# A nanobody interface with a rubrerythrin domain protein

The target is a rubrerythrin diiron-binding domain-containing protein from Nitrososphaerota.

Target sequence: MTETATTKQSGLLEDSTFNIISQLEKKADFLYSSVEKYMRDAEKDNKPELAKLWSTIKEDEQKHLQMLREELVREAKQDILK

Starting nanobody, numbered sequentially: QVQLVETGGGLVQPGGSLRLSCTASGFPFNAYVMNWVRQAPGKGLEWLSLILWDGDLTSYADSVKGRFTISRDNAKNTLYLQMNSLQPDDTAVYFCARFNHNGGGRSRPGRFHWGQGTQVTVSS

Predicted complex (target, then binder):
Amino acid sequence: MTETATTKQSGLLEDSTFNIISQLEKKADFLYSSVEKYMRDAEKDNKPELAKLWSTIKEDEQKHLQMLREELVREAKQDILK
Amino acid sequence: QVQLVETGGGLVQPGGSLRLSCTASGFPFNAYVMNWVRQAPGKGLEWLSLILWDGDLTSYADSVKGRFTISRDNAKNTLYLQMNSLQPDDTAVYFCARFNHNGGGRSRPGRFHWGQGTQVTVSS
Repeated sequence: MTETATTKQSGLLEDSTFNIISQLEKKADFLYSSVEKYMRDAEKDNKPELAKLWSTIKEDEQKHLQMLREELVREAKQDILK
Repeated sequence: QVQLVETGGGLVQPGGSLRLSCTASGFPFNAYVMNWVRQAPGKGLEWLSLILWDGDLTSYADSVKGRFTISRDNAKNTLYLQMNSLQPDDTAVYFCARFNHNGGGRSRPGRFHWGQGTQVTVSS
């Protein structure tokens, strides 16, 4: 893909929209690719309190993911997701 | 490497319909938000629509809302854009795009990985 067609980019998503989606994708990556491995590694290394810490962090990140997803839904319904 | 290949463009009369496809490879398609963007002759890029990785949320620019429908088939790594009620000002190159996480702080076009585009021409 080439970007040579224009430098007038006002029609692309706003910075704040990019930020929401970027965080959603990063949190989804952590939750579905990393955190289970981190918990298993902590158990393997005989660190059950660290495994519990990762479990707590997982739950908090799930809440944050839902909050950001709901913000996208709200903005889409109000026609301000731009 | 991220690859996005758009197909389905062509010439269509005003009021007509067209369905675009975008085949993705080189990344876990089912974990990414996907987008359609277009560029009309002599104009800048215009974001049109996005769809979350599971398909449960879609959003549309005002210019296409009600006429265009984004969808995805994660089993086929394919993104779709159904375009109805096409008008001459829908004439453009249509691009499939994925967010580029390393694009923060870059120009807005640098925040995406792009396909090569497919031409849609709406003319009598």

Every structure and outcome described here is a prediction, and none has been measured.

## The CDRs against the target's helices

The first mutant combines Y32H in CDR1, where the binder's Tyr32 rests on target Glu25, with L52Q in CDR2, where Leu52 lies against target Arg69. The result is a predicted loss. No reliable binding mode emerges, and the effects of the two replacements cannot be separated.

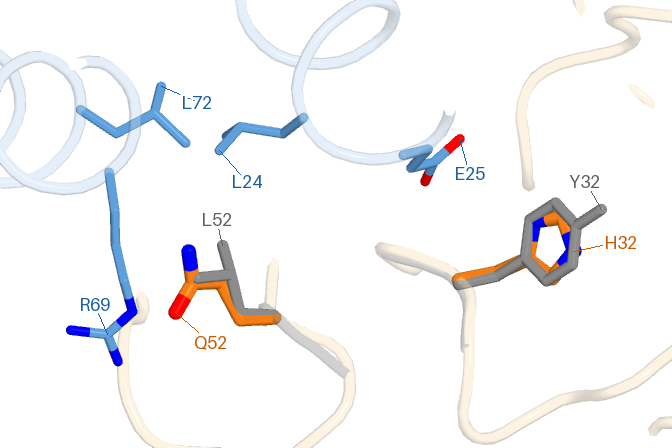
Y32H and L52Q laid onto the earlier pose near target Leu24, Glu25, Arg69 and Leu72, with old side chains gray, new ones orange and target residues blue. Dashes in these pictures mark polar contacts in a single prediction; a bond that most other predictions lack is treated as absent in the text.

V33Y and L57M come next. The binder's Val33 contacts target Ile21 and Glu25, with a backbone hydrogen bond to the latter, while Leu57 meets target Leu72 and Val73. The pair gives a predicted loss and an uncertain pose. Tyrosine may be too bulky, though methionine could also contribute.

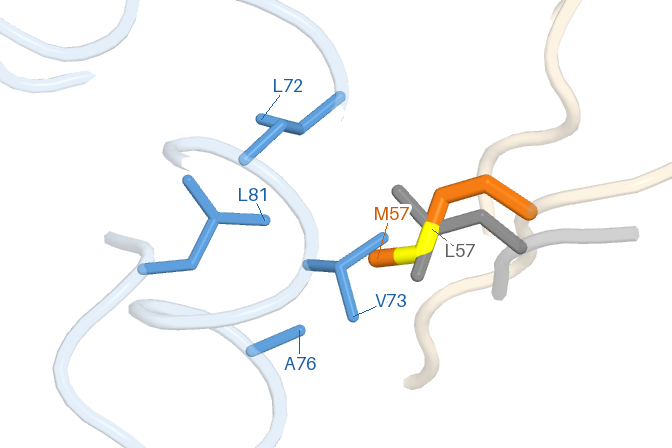
L57M beside target Leu72, Val73, Ala76 and Leu81.

L52D puts an acid in place of the leucine against target Arg69. A loss is predicted, with no dependable complex. Although aspartate could pair with arginine, the binder's Asp54 and Asp56 already do, so it may crowd negative charges while sacrificing nonpolar contact.

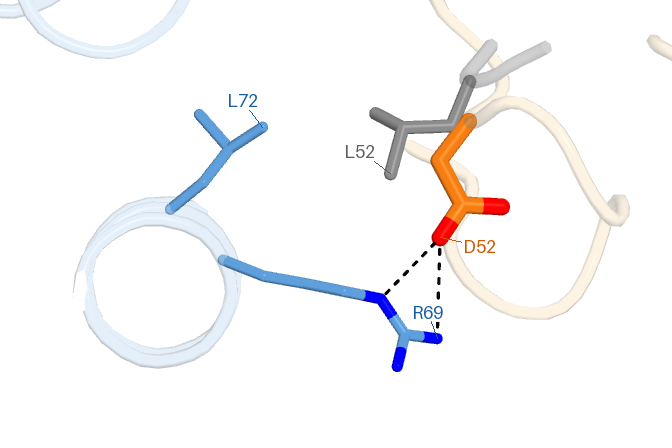
L52D near target Arg69 and Leu72.

L52V shortens the same leucine but keeps it nonpolar. This too is a predicted loss, and the binder's placement is unresolved. Together with the glutamine and aspartate mutants, it suggests that covering target Arg69 takes both leucine's reach and its hydrophobicity.

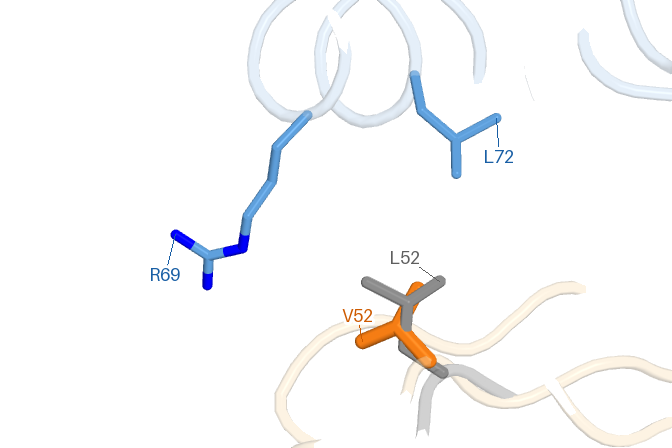
L52V near target Arg69 and Leu72.

V33E introduces a charge where valine meets target Ile21 and Glu25. The mutant shows a predicted loss. It has no trustworthy pose, but repulsion from Glu25 is a plausible cause.

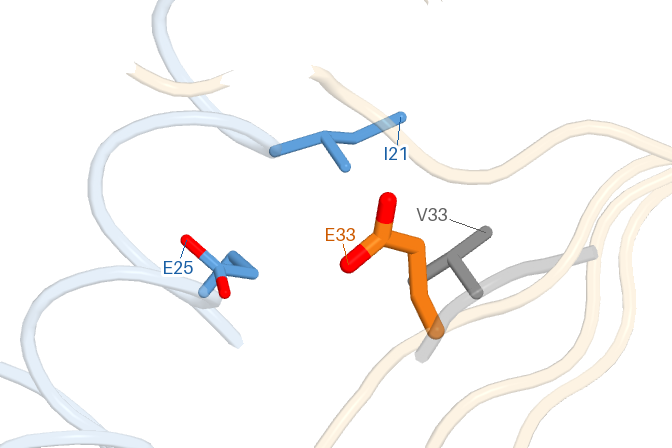
V33E with target Ile21 and Glu25.

V33T changes that valine to a polar residue of similar size, while W53F shrinks the CDR2 ring lying on target Leu24. The prediction is essentially unchanged, so the starting design stays. Thr33 keeps the Ile21 contact and backbone bond but loses packing against Glu25, and Phe53 reaches target Leu65 as well as Leu24. These changes may offset each other.

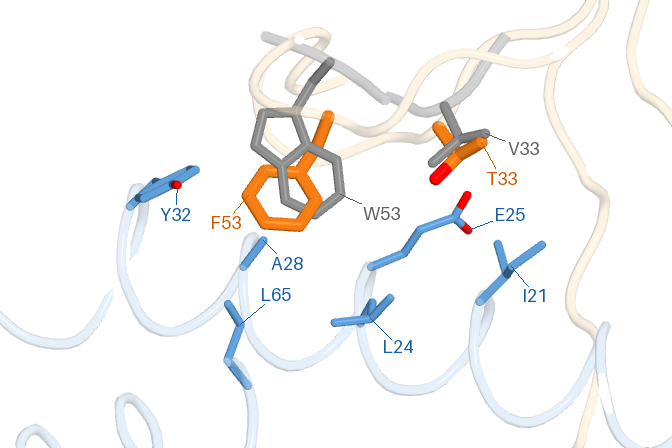
V33T and W53F among the target's Ile21, Leu24, Glu25, Ala28 and Leu65.

Another mutant pairs V33Y, again over target Ile21 and Glu25, with L50F, at a CDR2 leucine that grazes target Leu13, Ile21 and Leu81. A predicted loss follows, without a well-defined complex. Both mutants containing Tyr33 fare poorly, consistent with limited room, but neither isolates it.

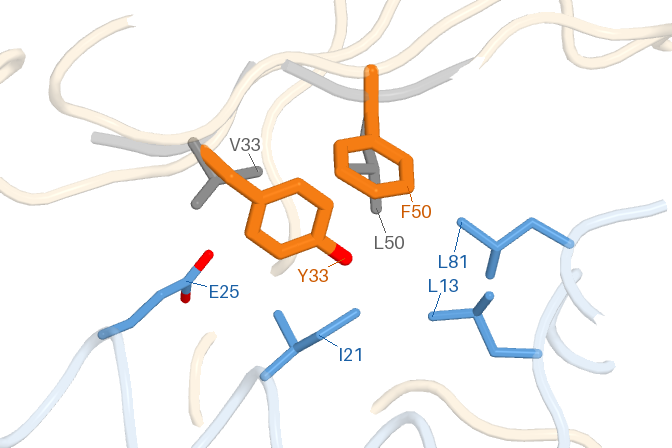
V33Y and L50F near target Leu13, Ile21, Glu25 and Leu81.

In CDR3, H101I replaces a histidine that both touches and hydrogen-bonds to target Glu25. The outcome is a predicted loss. The new contacts are uncertain, but isoleucine's side chain cannot hydrogen-bond, which probably matters beside this acid.

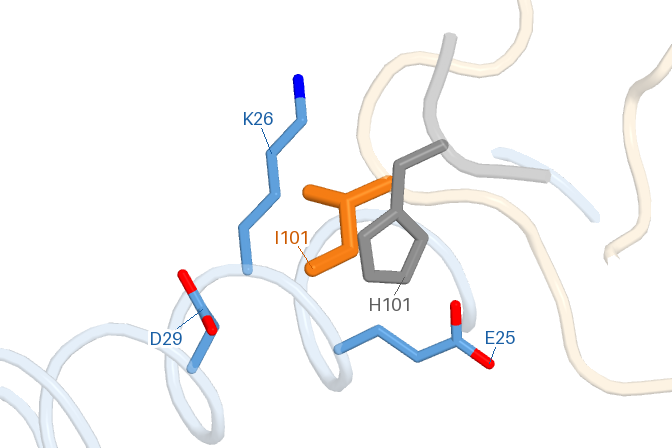
H101I beside target Glu25, Lys26 and Asp29.

L57V trims the CDR2 leucine that rests on target Leu72 and Val73. It brings a large predicted gain and is carried forward. Val57 retains only the Leu72 contact, while the binder's Leu50 now settles against target Leu13 and Leu81, and its Trp47 against target Lys82. The shorter side chain may let the neighboring surface seat more closely.

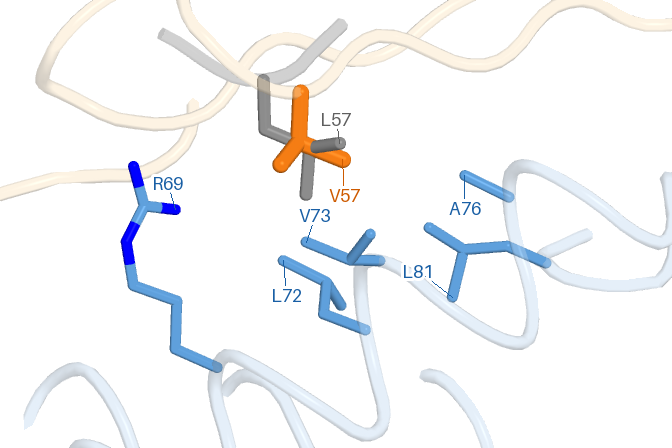
L57V with target Arg69, Leu72, Val73, Ala76 and Leu81.

## CDR2 and CDR3 near the target's loops

In the best design so far, Ser59 of CDR2 contacts target Leu81 and hydrogen-bonds to its backbone. Making the replacement S59R produces a large predicted loss. The binder adopts a different pose, with Arg59 touching target Ala76 and bonding to that backbone instead. Arginine is probably too long for the serine's niche.

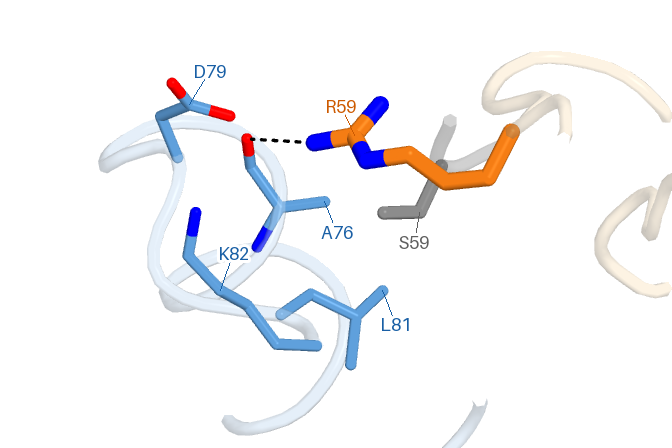
S59R near target Ala76, Asp79, Leu81 and Lys82.

N100L alters a CDR3 asparagine that only brushes target Phe18. The predicted loss is large. Leucine adds no real contact, and the pose shifts: binder Arg106 engages target Leu13 and Asp15, while Trp47 loses its backbone bond to target Gly11, Leu50 leaves target Leu81, and Arg108 loses its salt bridge to Asp15. Asparagine may help shape CDR3.

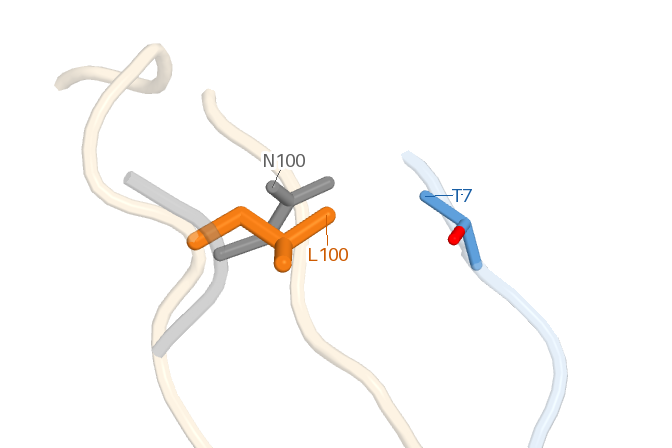
N100L near target Thr7, with the old binder laid onto the new pose.

F112S removes a CDR3 ring in marginal contact with target Leu12 and Leu13. This mutant suffers a large predicted loss and cannot be placed reliably. Such light contacts do not explain the effect, although the ring might support the loop's fold.

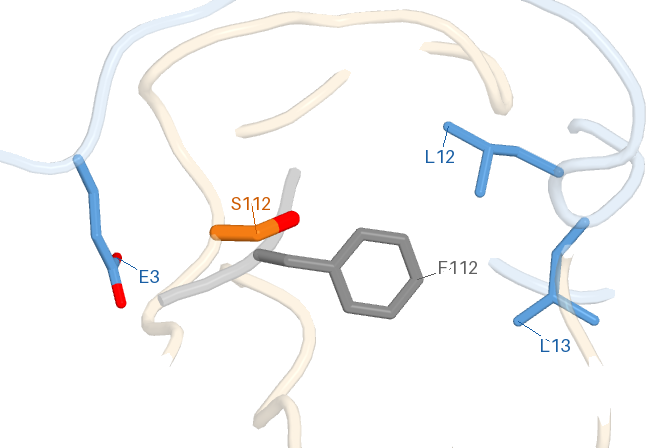
F112S laid onto the earlier pose, with target Glu3, Leu12 and Leu13.

S59P replaces the serine bonded to target Leu81, and R108S replaces a CDR3 arginine that lies on target Leu12 and forms a salt bridge with Asp15. Together they give a large predicted loss. In a shifted pose, Pro59 touches target Ala76 and Leu81 without the hydrogen bond, and Ser108 has no stable partner. The binder's Leu50, Val57 and Pro109 also lose packing. Either replacement could be responsible.

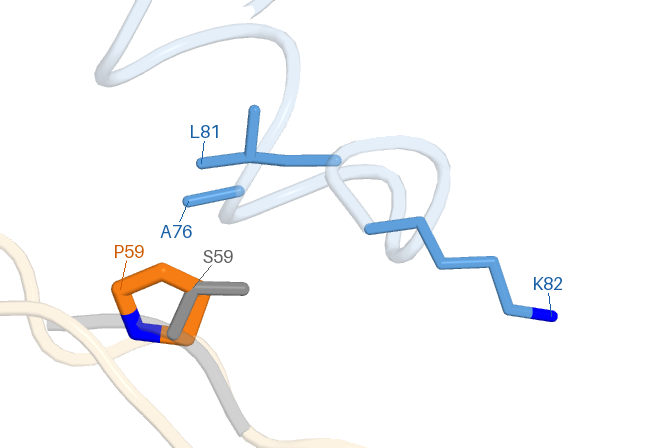
S59P beside target Ala76, Leu81 and Lys82.

T58Q, at a CDR2 threonine that skims target Ala76, accompanies R108L, at the arginine spanning target Leu12 and Asp15. A large loss is predicted, and the complex is poorly defined. Removing the positive charge near Asp15 is a possible cause, but Gln58 cannot be excluded.

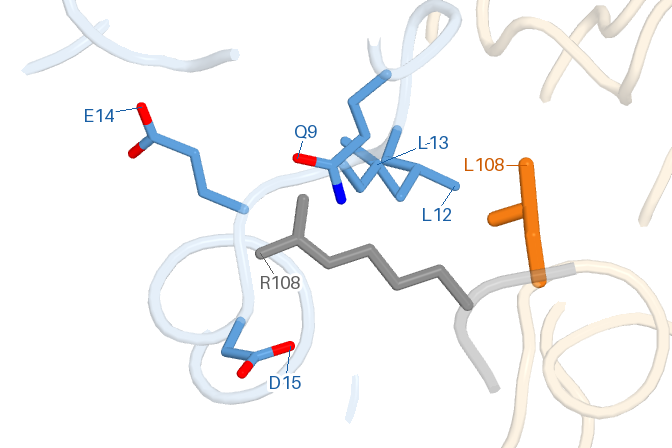
R108L near target Gln9, Leu12, Leu13, Glu14 and Asp15.

R108K exchanges the same arginine for another basic residue. This is a predicted gain, and Lys108 joins Val57 in the best design so far. Lysine keeps the contact with target Leu12 but shows no salt bridge to Asp15 in this model, so the contacts leave the gain unexplained.

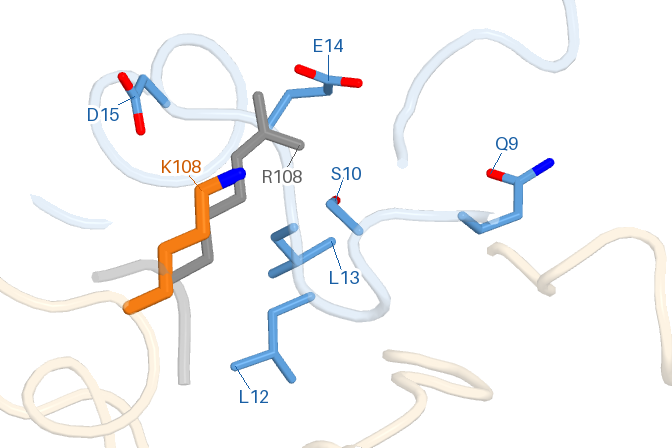
R108K with target Gln9, Ser10, Leu12, Leu13, Glu14 and Asp15.

R111Y replaces a CDR3 arginine that pairs with target Asp15 and leans on Phe18. It results in a large predicted loss. Tyr111 touches target Leu12 and Phe18 but forms no salt bridge, while binder Val37 loses target Leu12 and His101 loses target Ser22. The charge pair probably helps position CDR3.

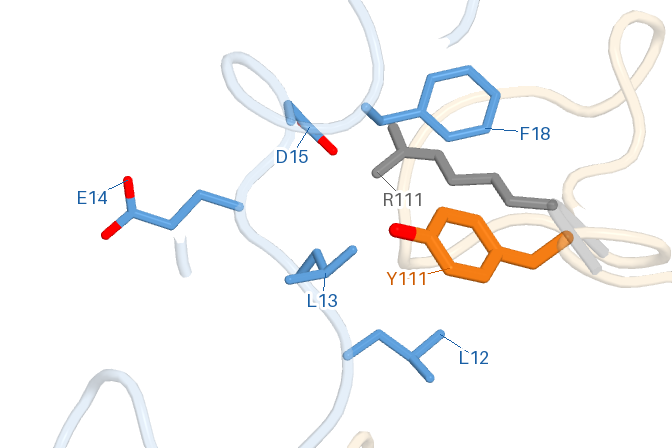
R111Y among target Leu12, Leu13, Glu14, Asp15 and Phe18.

## Around target Phe18, Ile21 and Glu25

V33T now appears alone, at the valine over target Ile21 and Glu25. Against the best design so far, it is a large predicted loss. Thr33 keeps those contacts and adds a hydrogen bond to Glu25, yet binder Leu50 parts from target Leu81 and His101 from target Ser22. The hydroxyl may disturb the wider fit. Its earlier neutral showing could reflect either Phe53 or the different background.

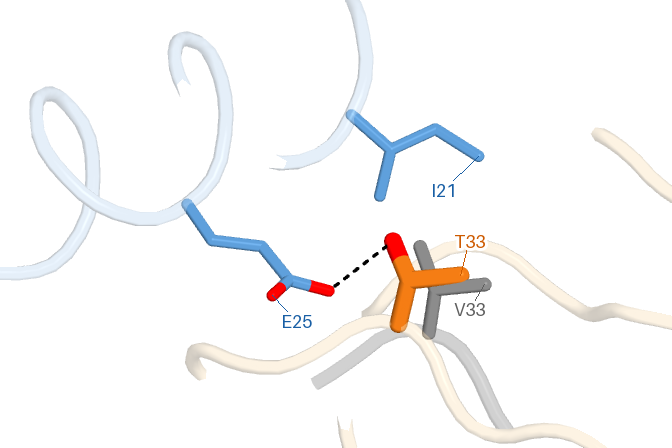
V33T with target Ile21 and Glu25.

F99L and F112Y change two CDR3 rings. Phe99 contacts target Leu13, Phe18, Ile21 and Glu25, whereas Phe112 scarcely reaches target Leu12 and Leu13. The mutant yields a predicted gain, and both replacements are kept. Leu99 sits against target Phe18, Ile21 and Ser22, and Tyr112 against Leu12, Leu13 and Phe18. Binder Tyr60 gains a backbone hydrogen bond to target Lys82, while Leu50 leaves Leu13 and Lys108 leaves Leu12. The smaller Leu99 may make room for Tyr112, but neither can be credited alone.

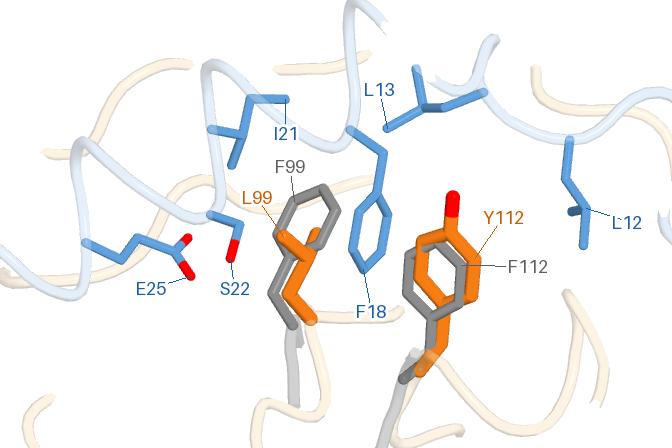
F99L and F112Y among target Leu12, Leu13, Phe18, Ile21, Ser22 and Glu25.

## The interface as a whole

The best design overall carries L57V, F99L, R108K and F112Y. It shows a large predicted gain over the start, and its interface is modelled with confidence.

Final sequence: QVQLVETGGGLVQPGGSLRLSCTASGFPFNAYVMNWVRQAPGKGLEWLSLILWDGDVTSYADSVKGRFTISRDNAKNTLYLQMNSLQPDDTAVYFCARLNHNGGGRSKPGRYHWGQGTQVTVSS

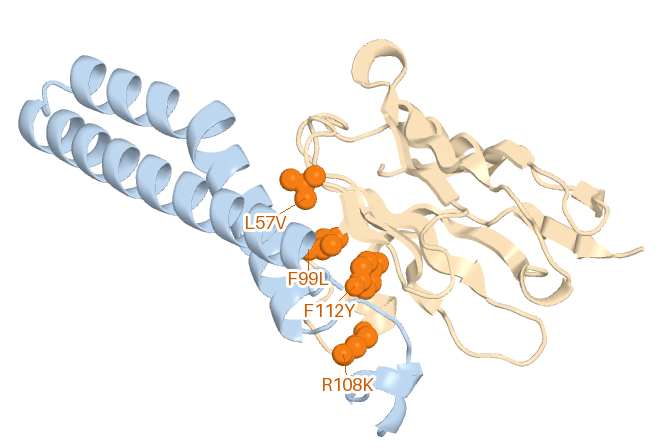
The final complex, with the target pale blue, the binder pale orange and side chains that differ from the start as orange spheres.

The predictions favor a binder that covers the target's nonpolar Leu12, Leu13, Phe18 and Ile21. Framework Val37, Leu45, Trp47 and Trp114 share this task with Val33, Pro109 and the combination of aliphatic Leu99 and aromatic Tyr112. In CDR2, they favor leucine at 52 against target Arg69, a compact valine at 57 against target Leu72, and a small hydrogen-bonding serine at 59 by target Leu81.

Polar partners surround this packing in the final model. Binder Asp54 and Asp56 pair with target Arg69, Lys108 and Arg111 with target Asp15, and Asp62 and Lys65 with target Lys82 and Asp79, respectively. Binder His101 hydrogen-bonds to target Ser22 and Glu25.

The predictions disfavor bulky or polar residues at binder position 33, shorter or polar ones at 52, arginine at 59, and aliphatic replacements at 100 and 101. They also argue against removing the ring at 112 or the positive charge at 111 and, less certainly, at 108.